# Edits to a nanobody directed at an Acidobacteriota carboxymethylenebutenolidase

The nanobody covers a surface of helices and loops on a carboxymethylenebutenolidase from Acidobacteriota, where aliphatic side chains and prolines lie among polar and charged groups.

Target sequence: MSEVVELITEDNHELSGYVARPAGEVRGALVVVQEIFGVNEHIRSVTDGYAREGYLSIAPAMFDRYERNVELGYDAAGWKHAKELASQINLDFAMADVQAAIDWLESETSNAIGVVGFCFGGTVAWLSACRLPSVRAAVGYYGAAVPKFLDEKPQCPVMLHYGQLDEHIPLSIVNTIEAKHPTIPLFTYEGAGHAFNRDVDPTAYHSVAAHEARQRTLRFFQQHLAF

Starting nanobody: QVQLQESGGGLVQPGGSLRLSCAASGSIDDLNAMGWYRQTPGNQRELVATIVDGGYMDYADSLKGRFTISRENAENTVYLQMNSLKPEDTAIYYCKYWGISIVELSDSYWGQGTQVTVSS

This is the structural model for those sequences.
């Protein structure tokens, strides 16, 4: 069951959140953080997928500060528009937007709250673990800017996923993440590039890597959000 | 745009040492990485070492202990200290730079290459 809600941040910004509710028992709650294409078909499908696994899930519209109702495809026009929006991103605002989604989840359930994010959202998931005390666990997929923030210390368990062929963050740079944070589970996937979980985009999708990463992510959230 | 100036290559005897340098100039990203690759004729470029702005380093497994990468942040210059050189280290060594942006919209650049020859 899905719906759209309105969120209000501590700095009085209004943004939309796409909500997917489990049919049965709620085993946890998740903020799902978009790529640079908005809360589009893919991000809604990911959010629905976590609801099918028992997670009350919300995807905040991170671009609403700049343009409302953004849903982009992966053709040339979609990429041009995505780059224009991405160039305006302020990460302090991103943290406020995630916190507004967390506040909404806390009003709806007493379950523990995690963050999962993809591309841009992968970096946001890392930062949420470092900066937002309410986050119980975080998973980042292919967050190329995570190396910029390695001096920050996660305050909750974190898991990271990267493709070995990712052109936005070479494997050698990914290895520096392991060097700085050797206790954080980090998995790399042979044959997978950037956005390997994007199952609606055949040029990016890598089905074996996406399946393995998802199974690891679900076990991780089951372990850390069950209390 | 980023420009890379490499130096330090040359001829050396087996067991000898060389120090390569690579200076980056132009529009330098706040967070960036630099590194060294090498290439022999007929083969792909292979990773030697990388260093992120912040000091975190990665090396090709076979070269650990003999090669050391370091960085002078004030001048955006990386160095490759190559010790105990062997004939199989003979290659063109390329500097690489890549910027790391908050939103993953960054470019990468290669240097022109500098020849290292290890021969009696």
């Amino acid at each position: 069951m899905s719906e759209v809600v309105e969120l209000i941040t501590e700095d009085n910004h209004e943004l939309s959140g796409y909500v997917a509710r489990p049919a049965g028992e709620v085993r946890g709650a998740l903020v799902v953080v978009q790529e640079i294409f908005g809360v589009n078909e893919h991000i809604r499908s990911v959010t629905d997928g976590y609801a099918r696994e028992g997670y009350l899930s919300i995807a905040p519209a991170m671009f609403d500060r700049y343009e409302r109702n953004v849903e982009l495809g992966y053709d040339a026009a979609g990429w041009k528009h995505a780059k224009e929006l991405a160039s305006q991103i302020n990460l302090d605002f991103a943290m406020a937007d995630v916190q507004a989604a967390i506040d909404w989840l806390e009003s709806e359930t007493s379950n523990a709250i995690g963050v999962v994010g993809f591309c841009f959202g992968g970096t946001v998931a890392w930062l949420s673990a470092c900066r937002l005390p309410s986050v119980r666990a975080a998973v980042g997929y292919y967050g190329a800017a995570v190396p910029k923030f390695l001096d920050e210390k996660p305050q909750c368990p974190v898991m990271l996923h990267y493709g070995q062929l990712d052109e936005h963050i070479p494997l050698s740079i990914v290895n520096t993440i392991e060097a700085k944070h050797p206790t954080i589970p980090l998995f790399t996937y042979e044959g997978a590039g950037h956005a390997f979980n994007r199952d609606v985009d055949p040029t990016a999708y890598h089905s074996v890597a996406a399946h393995e990463a998802r199974q690891r992510t679900l076990r991780f959230f089951q372990q850390h959000l069950a209390f | 745009q980023v420009q890379l100036q490499e130096s330090g290559g040359g001829l050396v005897q087996p067991g000898g040492s060389l120090r390569l340098s690579c200076a980056a100039s132009g529009s330098i990203d706040d967070l960036n990485a630099m590194g060294w690759y090498r290439q022999t004729p007929g083969n792909q470029r292979e990773l030697v070492a990388t260093i992120v702005d912040g000091g975190y380093m990665d090396y090709a497994d076979s070269l650990k202990g003999r090669f050391t990468i370091s960085r002078e942040n004030a001048e955006n210059t990386v160095y490759l200290q190559m010790n105990s050189l062997k004939p199989e280290d003979t290659a063109i060594y390329y500097c690489k730079y890549w910027g790391i942006s908050i939103v993953e919209l960054s470019d990468s650049y290669w240097g022109q290459g500098t020849q290292v020859t290890v021969s009696s």

Numbering is sequential along each chain and follows no antibody scheme. At the start, binder residues A33, V52, W98 and I100 gather around target I173, while CDR2 also meets target S172, N175, T176 and K180. All structures and binding effects here are computed, and experiments might show otherwise. Each round edits the parent sequence, meaning the best design so far.

## V52->F and D58->G

With V52->F and D58->G in CDR2, predicted binding is reduced. In the parent sequence, V52 rests against target I173 and T176, and D58 hydrogen-bonds to target N175. The variant cannot be placed reliably. Phenylalanine may crowd the helix and glycine removes a polar side chain, but their effects are not separable.

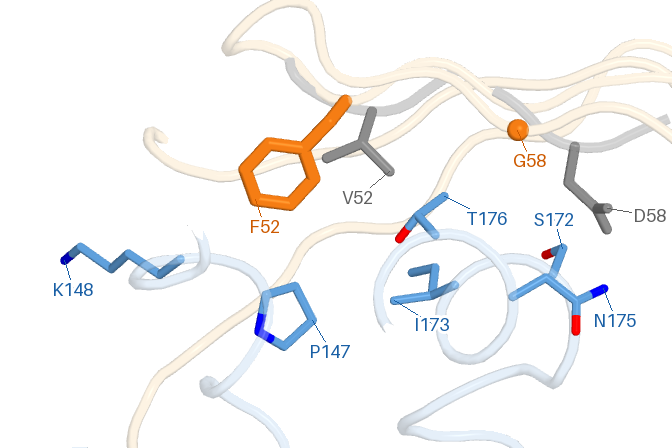
V52->F and D58->G near target I173, N175 and T176, with old side chains in gray, new ones in orange and target residues in blue. Each close-up shows one of several predicted models, with close polar atoms joined by dashes; a bond that most other predictions lack is treated as absent in the text.

## I100->K

The CDR3 edit I100->K is predicted to be deleterious. Isoleucine lies against target I173, whereas the lysine variant has no dependable binding geometry. A charge is plausibly unwelcome beside this nonpolar side chain.

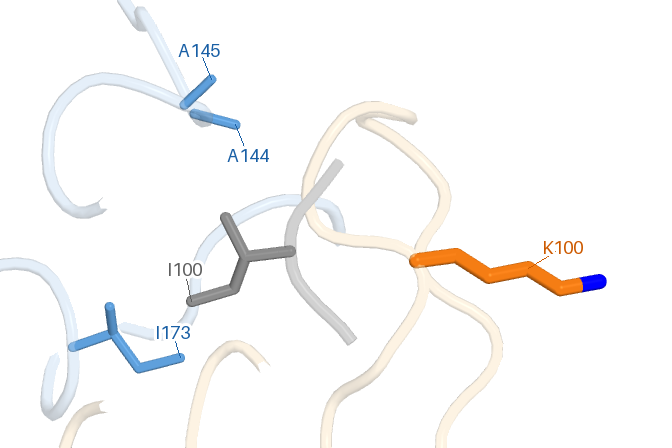
I100->K, with the variant overlaid on the earlier pose, beside target A144, A145 and I173.

## E104->S

After E104->S in CDR3, predicted binding is essentially unchanged, and the parent sequence stays. The backbone of E104 hydrogen-bonds to target H168, while serine makes no persistent contact. That bond therefore appears dispensable.

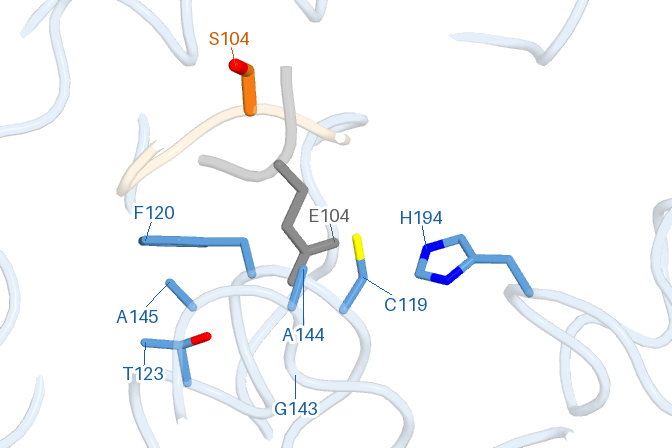
E104->S among target C119, F120, A144 and H194.

## T50->L

T50->L in CDR2 makes the nanobody less likely to bind, by the model. Threonine sits against target S172, and with leucine the placement of the binder becomes uncertain. A wholly nonpolar side chain may be a poor partner for the serine hydroxyl.

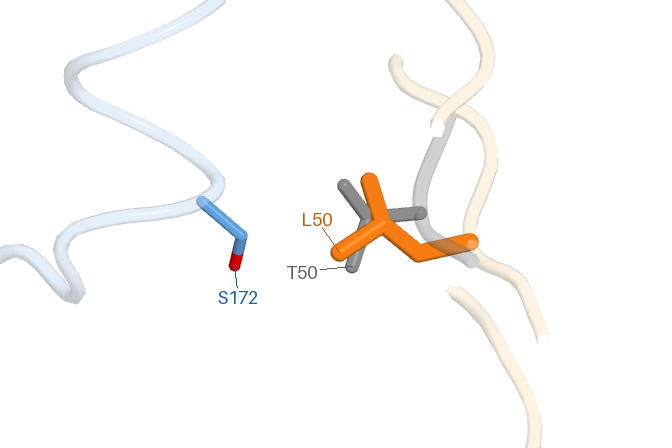
T50->L next to target S172.

## V52->T

Predicted affinity is much higher with V52->T in CDR2, and the edit is carried forward. Valine contacts target I173 and T176; threonine contacts target S172 and I173. Elsewhere, binder L31 gains target I173, binder Y56 reaches target A179, and the backbone of binder M57 hydrogen-bonds to target N175. Threonine keeps the branched shape of valine but replaces a methyl with a hydroxyl, which probably suits this partly polar spot and lets the loop settle along the helix.

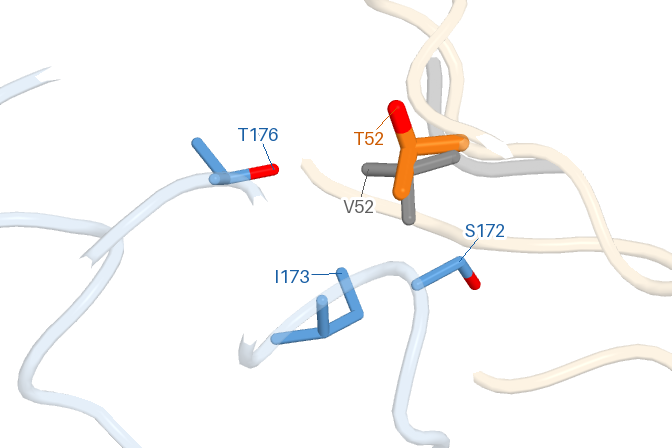
V52->T, with the old binder overlaid on the new pose, beside target S172, I173 and T176.

## D58->N and E104->G

Together, D58->N in CDR2 and E104->G in CDR3 are predicted to be beneficial, and both enter the parent sequence. Binder position 58, which now rests on target L171 and S172, keeps those contacts as asparagine. E104 by now lies against target C119, whereas glycine only grazes target C119, A144, H168 and H194.

Binder I100 trades target K148 for A144, and binder L105 and S106 gain target I36 and H168, respectively. Glycine may free CDR3 to fit more closely, or losing negative charge may help; neither edit is tested alone.

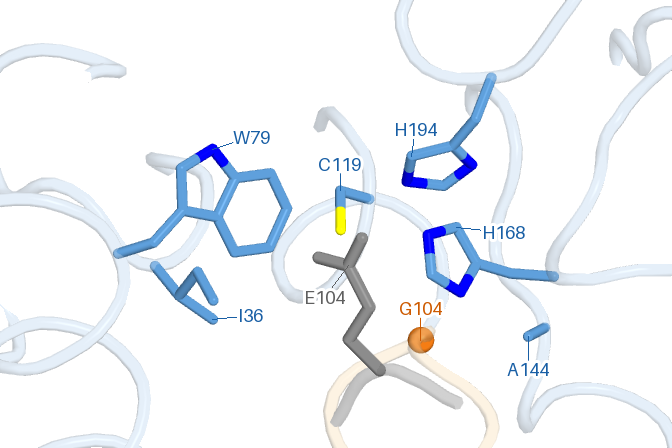
E104->G among target I36, C119, H168 and H194.

## S108->D

S108->D in CDR3 is predicted to be neutral and is not retained. Neither residue holds a lasting contact with the target. Binder K96 gains a hydrogen bond to the backbone of target E167, while binder S106 loses its packing against target H168.

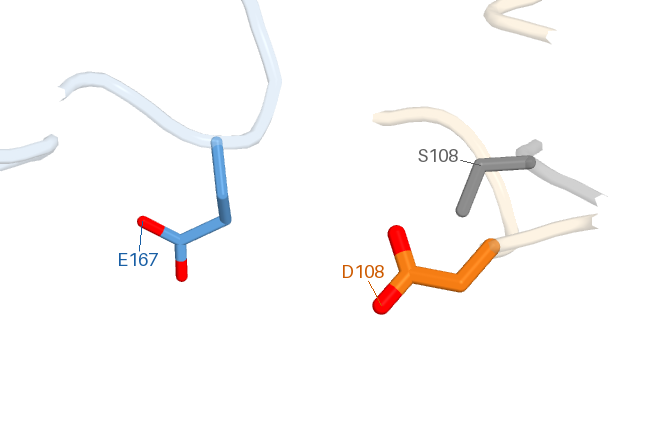
S108->D near target E167.

## L31->F and Y56->M

Combining L31->F in CDR1 with Y56->M in CDR2 lowers predicted affinity. Phenylalanine meets target P147, K148 and I173, as leucine does. Methionine keeps target N175 and T176 but lacks tyrosine's contact with target A179. Binder K96 and S106 gain hydrogen bonds to the target backbone, without rescuing the design. Loss of the tyrosine ring may matter, though added bulk in CDR1 could also be responsible.

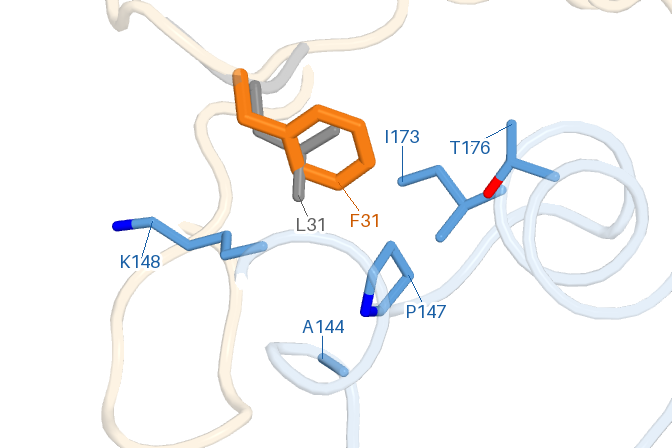
L31->F beside target P147, K148 and I173.

## N32->I

The CDR1 edit N32->I is predicted to be damaging. Asparagine only brushes target I173, while isoleucine lies against target P147, K148 and I173, the very contacts that binder L31 loses. The new side chain seems to displace its neighbor. Gains by binder Y56 at target K180 and binder W98 at target I173 do not compensate.

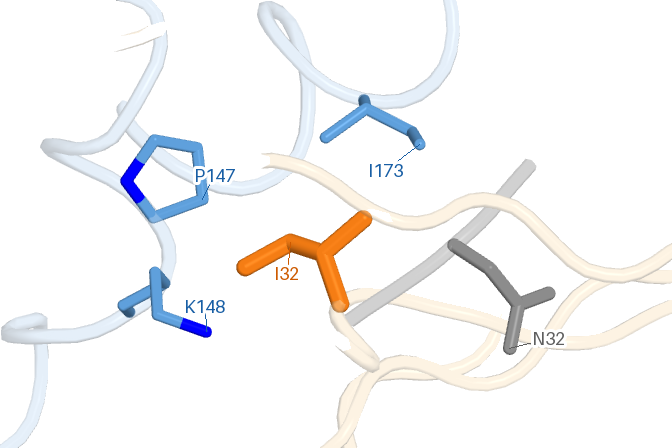
N32->I with target P147, K148 and I173.

## Y56->D

Predicted binding is reduced by Y56->D in CDR2. Tyrosine spans target N175, T176 and A179, but aspartate reaches only T176. A short, charged side chain probably cannot cover this helix face as a broad ring does.

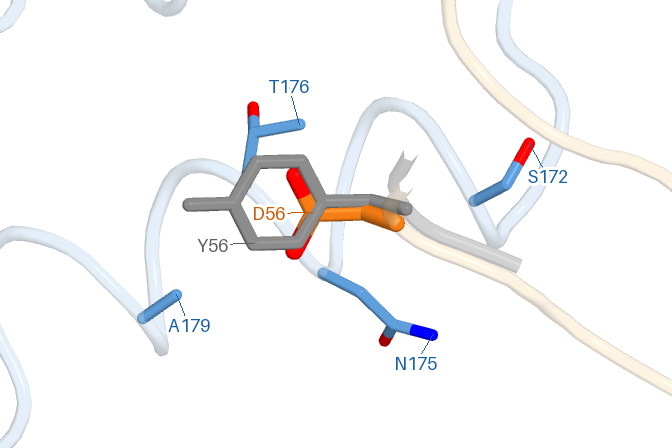
Y56->D alongside target N175, T176 and A179.

## T50->M and M57->L

With T50->M and M57->L in CDR2, the design is far less likely to bind, by the model. Threonine contacts target P170 and hydrogen-bonds to target S172, whereas methionine merely skims target S172 and I173. Binder position 57 loses its backbone hydrogen bond to target N175.

Binder Y56, N58 and W98 also lose their links to target A179, L171 and E167, respectively, although binder S106 picks up the E167 backbone. Since leucine has the same backbone as methionine, the pattern suggests a shifted loop, which either edit could cause.

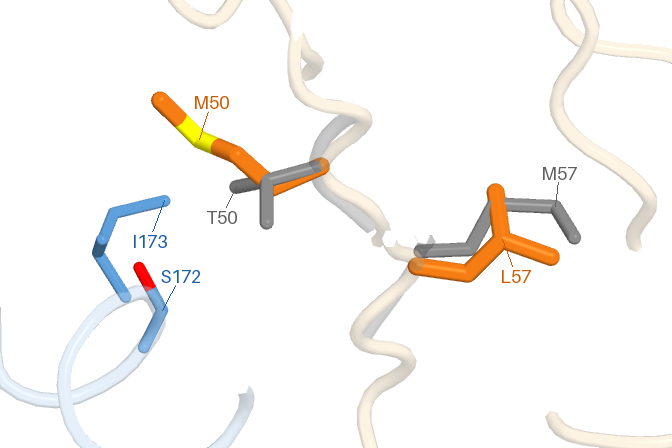
T50->M and M57->L, with the old binder overlaid on the new pose, near target S172 and I173.

## S101->P and S106->R

The CDR3 pair S101->P and S106->R is predicted to be tolerated, with no clear gain, so the parent sequence stands. Binder position 101 remains marginal, grazing target A145 and, as proline, K148. Arginine keeps the backbone hydrogen bond to target H168 but loses serine's packing there. Binder V103 gains target L91, binder L105 moves from target I36 to C119 and H194, and binder Y56 leaves target N175. These changes may roughly cancel.

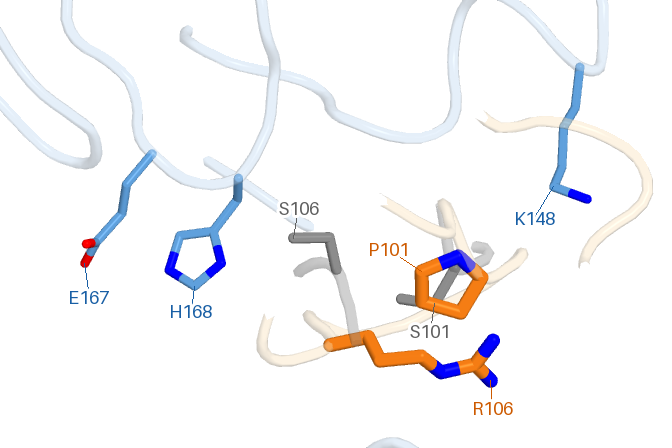
S106->R and S101->P with target K148, E167 and H168.

## L31->G and Y56->I

Predicted affinity is much lower after L31->G in CDR1 and Y56->I in CDR2. In the parent sequence, leucine covers target P147, K148 and I173, and tyrosine covers target N175, T176 and A179. The variant settles into no reliable position. Removing one side chain and shortening another probably strips packing from both patches, though each edit's share is unknown.

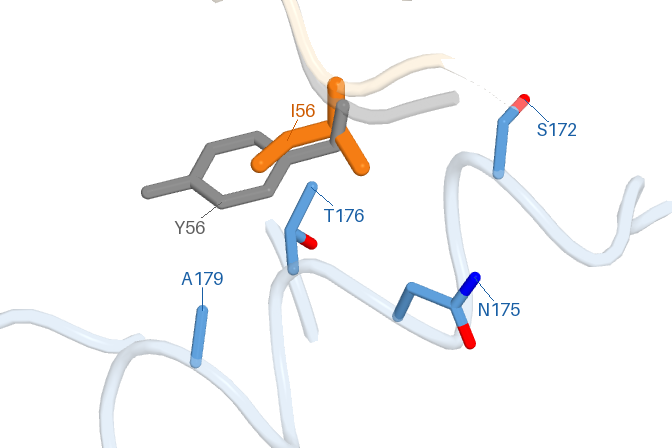
Y56->I near target N175, T176 and A179.

## T50->Q

T50->Q in CDR2 leaves predicted binding about the same and is not adopted. Glutamine gives up threonine's contact with target P170 but hydrogen-bonds to both the side chain and backbone of target S172. Binder Y56 and W98 lose packing against target N175 and H168, respectively. Set beside the leucine and methionine variants, this suggests that hydrogen bonding matters more here than small size.

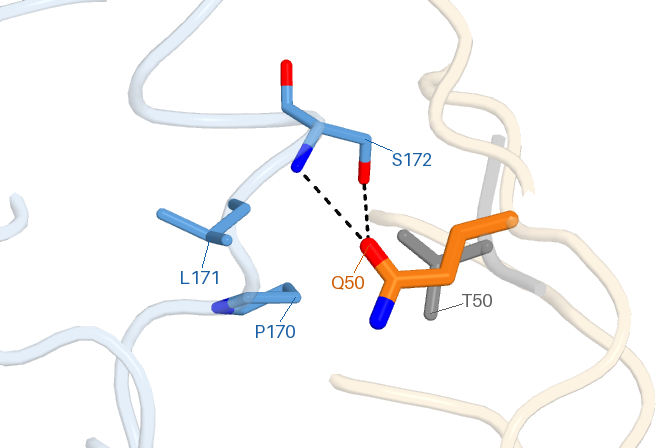
T50->Q beside target P170, L171 and S172.

## I102->T

The CDR3 edit I102->T is predicted to be advantageous and joins the parent sequence. Isoleucine contacts target L91 and K148, while threonine rests on target F149. Binder V103 takes over target L91, binder L105 gains target A86, and binder S106 hydrogen-bonds to the backbone of target H168, although binder Y56 loses target N175. The smaller, more polar side chain may let its neighbors seat more closely.

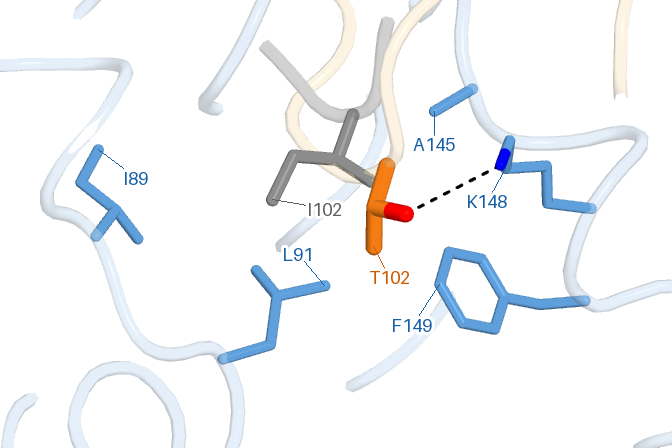
I102->T among target L91, K148 and F149.

## L31->F and W98->I

Pairing L31->F in CDR1 with W98->I in CDR3 reduces predicted binding. Phenylalanine keeps target P147 and K148 and adds I173. Tryptophan hydrogen-bonds to the backbone of target E167 and lies against target H168 and P170; isoleucine retains only P170. Binder I100 gains a backbone hydrogen bond to target K148, and the bond from binder S106 moves from the backbone of target H168 to its side chain. Losing the indole is a plausible cause, but neither edit is isolated.

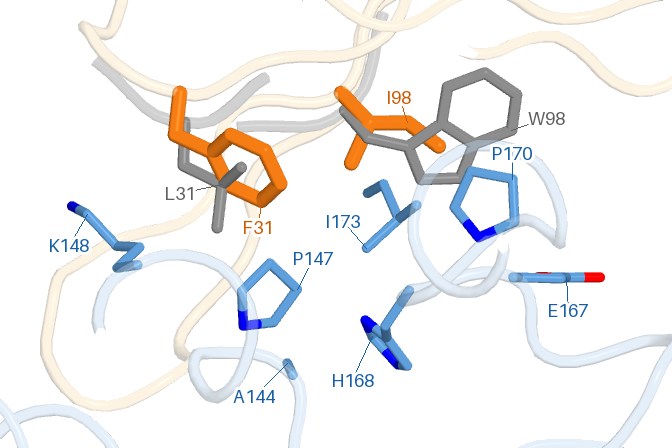
L31->F and W98->I with target P147, K148, E167, H168 and P170.

## The final design and what the predictions favor

The best design carries V52->T, D58->N, I102->T and E104->G. Its predicted binding is greatly improved over the start, and its interface is modelled with confidence.

Final nanobody: QVQLQESGGGLVQPGGSLRLSCAASGSIDDLNAMGWYRQTPGNQRELVATITDGGYMNYADSLKGRFTISRENAENTVYLQMNSLKPEDTAIYYCKYWGISTVGLSDSYWGQGTQVTVSS

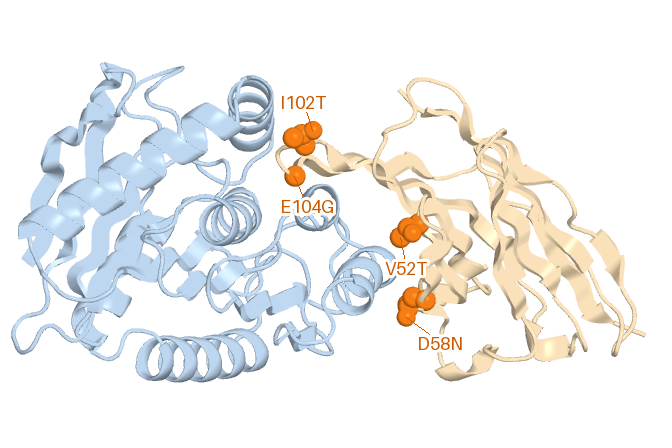
The final complex, with the target in pale blue, the binder in pale orange and side chains that differ from the start as orange spheres.

The predictions favor a binder that surrounds target I173 with compact, uncharged side chains, here A33, T52 and I100, and offers polar partners to target S172. Threonine at binder position 52 gives the largest predicted gain, and position 50 appears to need a hydrogen-bonding side chain such as threonine or glutamine. Binder N58 and the backbone of M57 continue the interface along the same helix.

Around this center, the favored design keeps leucine at binder position 31 on target P147 and K148, tyrosine at 56 on target T176 and A179, and tryptophan at 98 along target E167, H168 and P170. CDR3 fares best with small residues at 102 and 104, though glycine is tested only alongside D58->N. Nearby, binder V103 and L105 supply nonpolar packing against target A86, I89 and L91, and binder D107 forms a salt bridge with target K83.

The predictions disfavor lysine at binder position 100, aspartate at 56, leucine at 50 and isoleucine at 32. Evidence against methionine at 50, phenylalanine at 52 and replacing L31 or W98 is less certain, because it comes only from paired edits.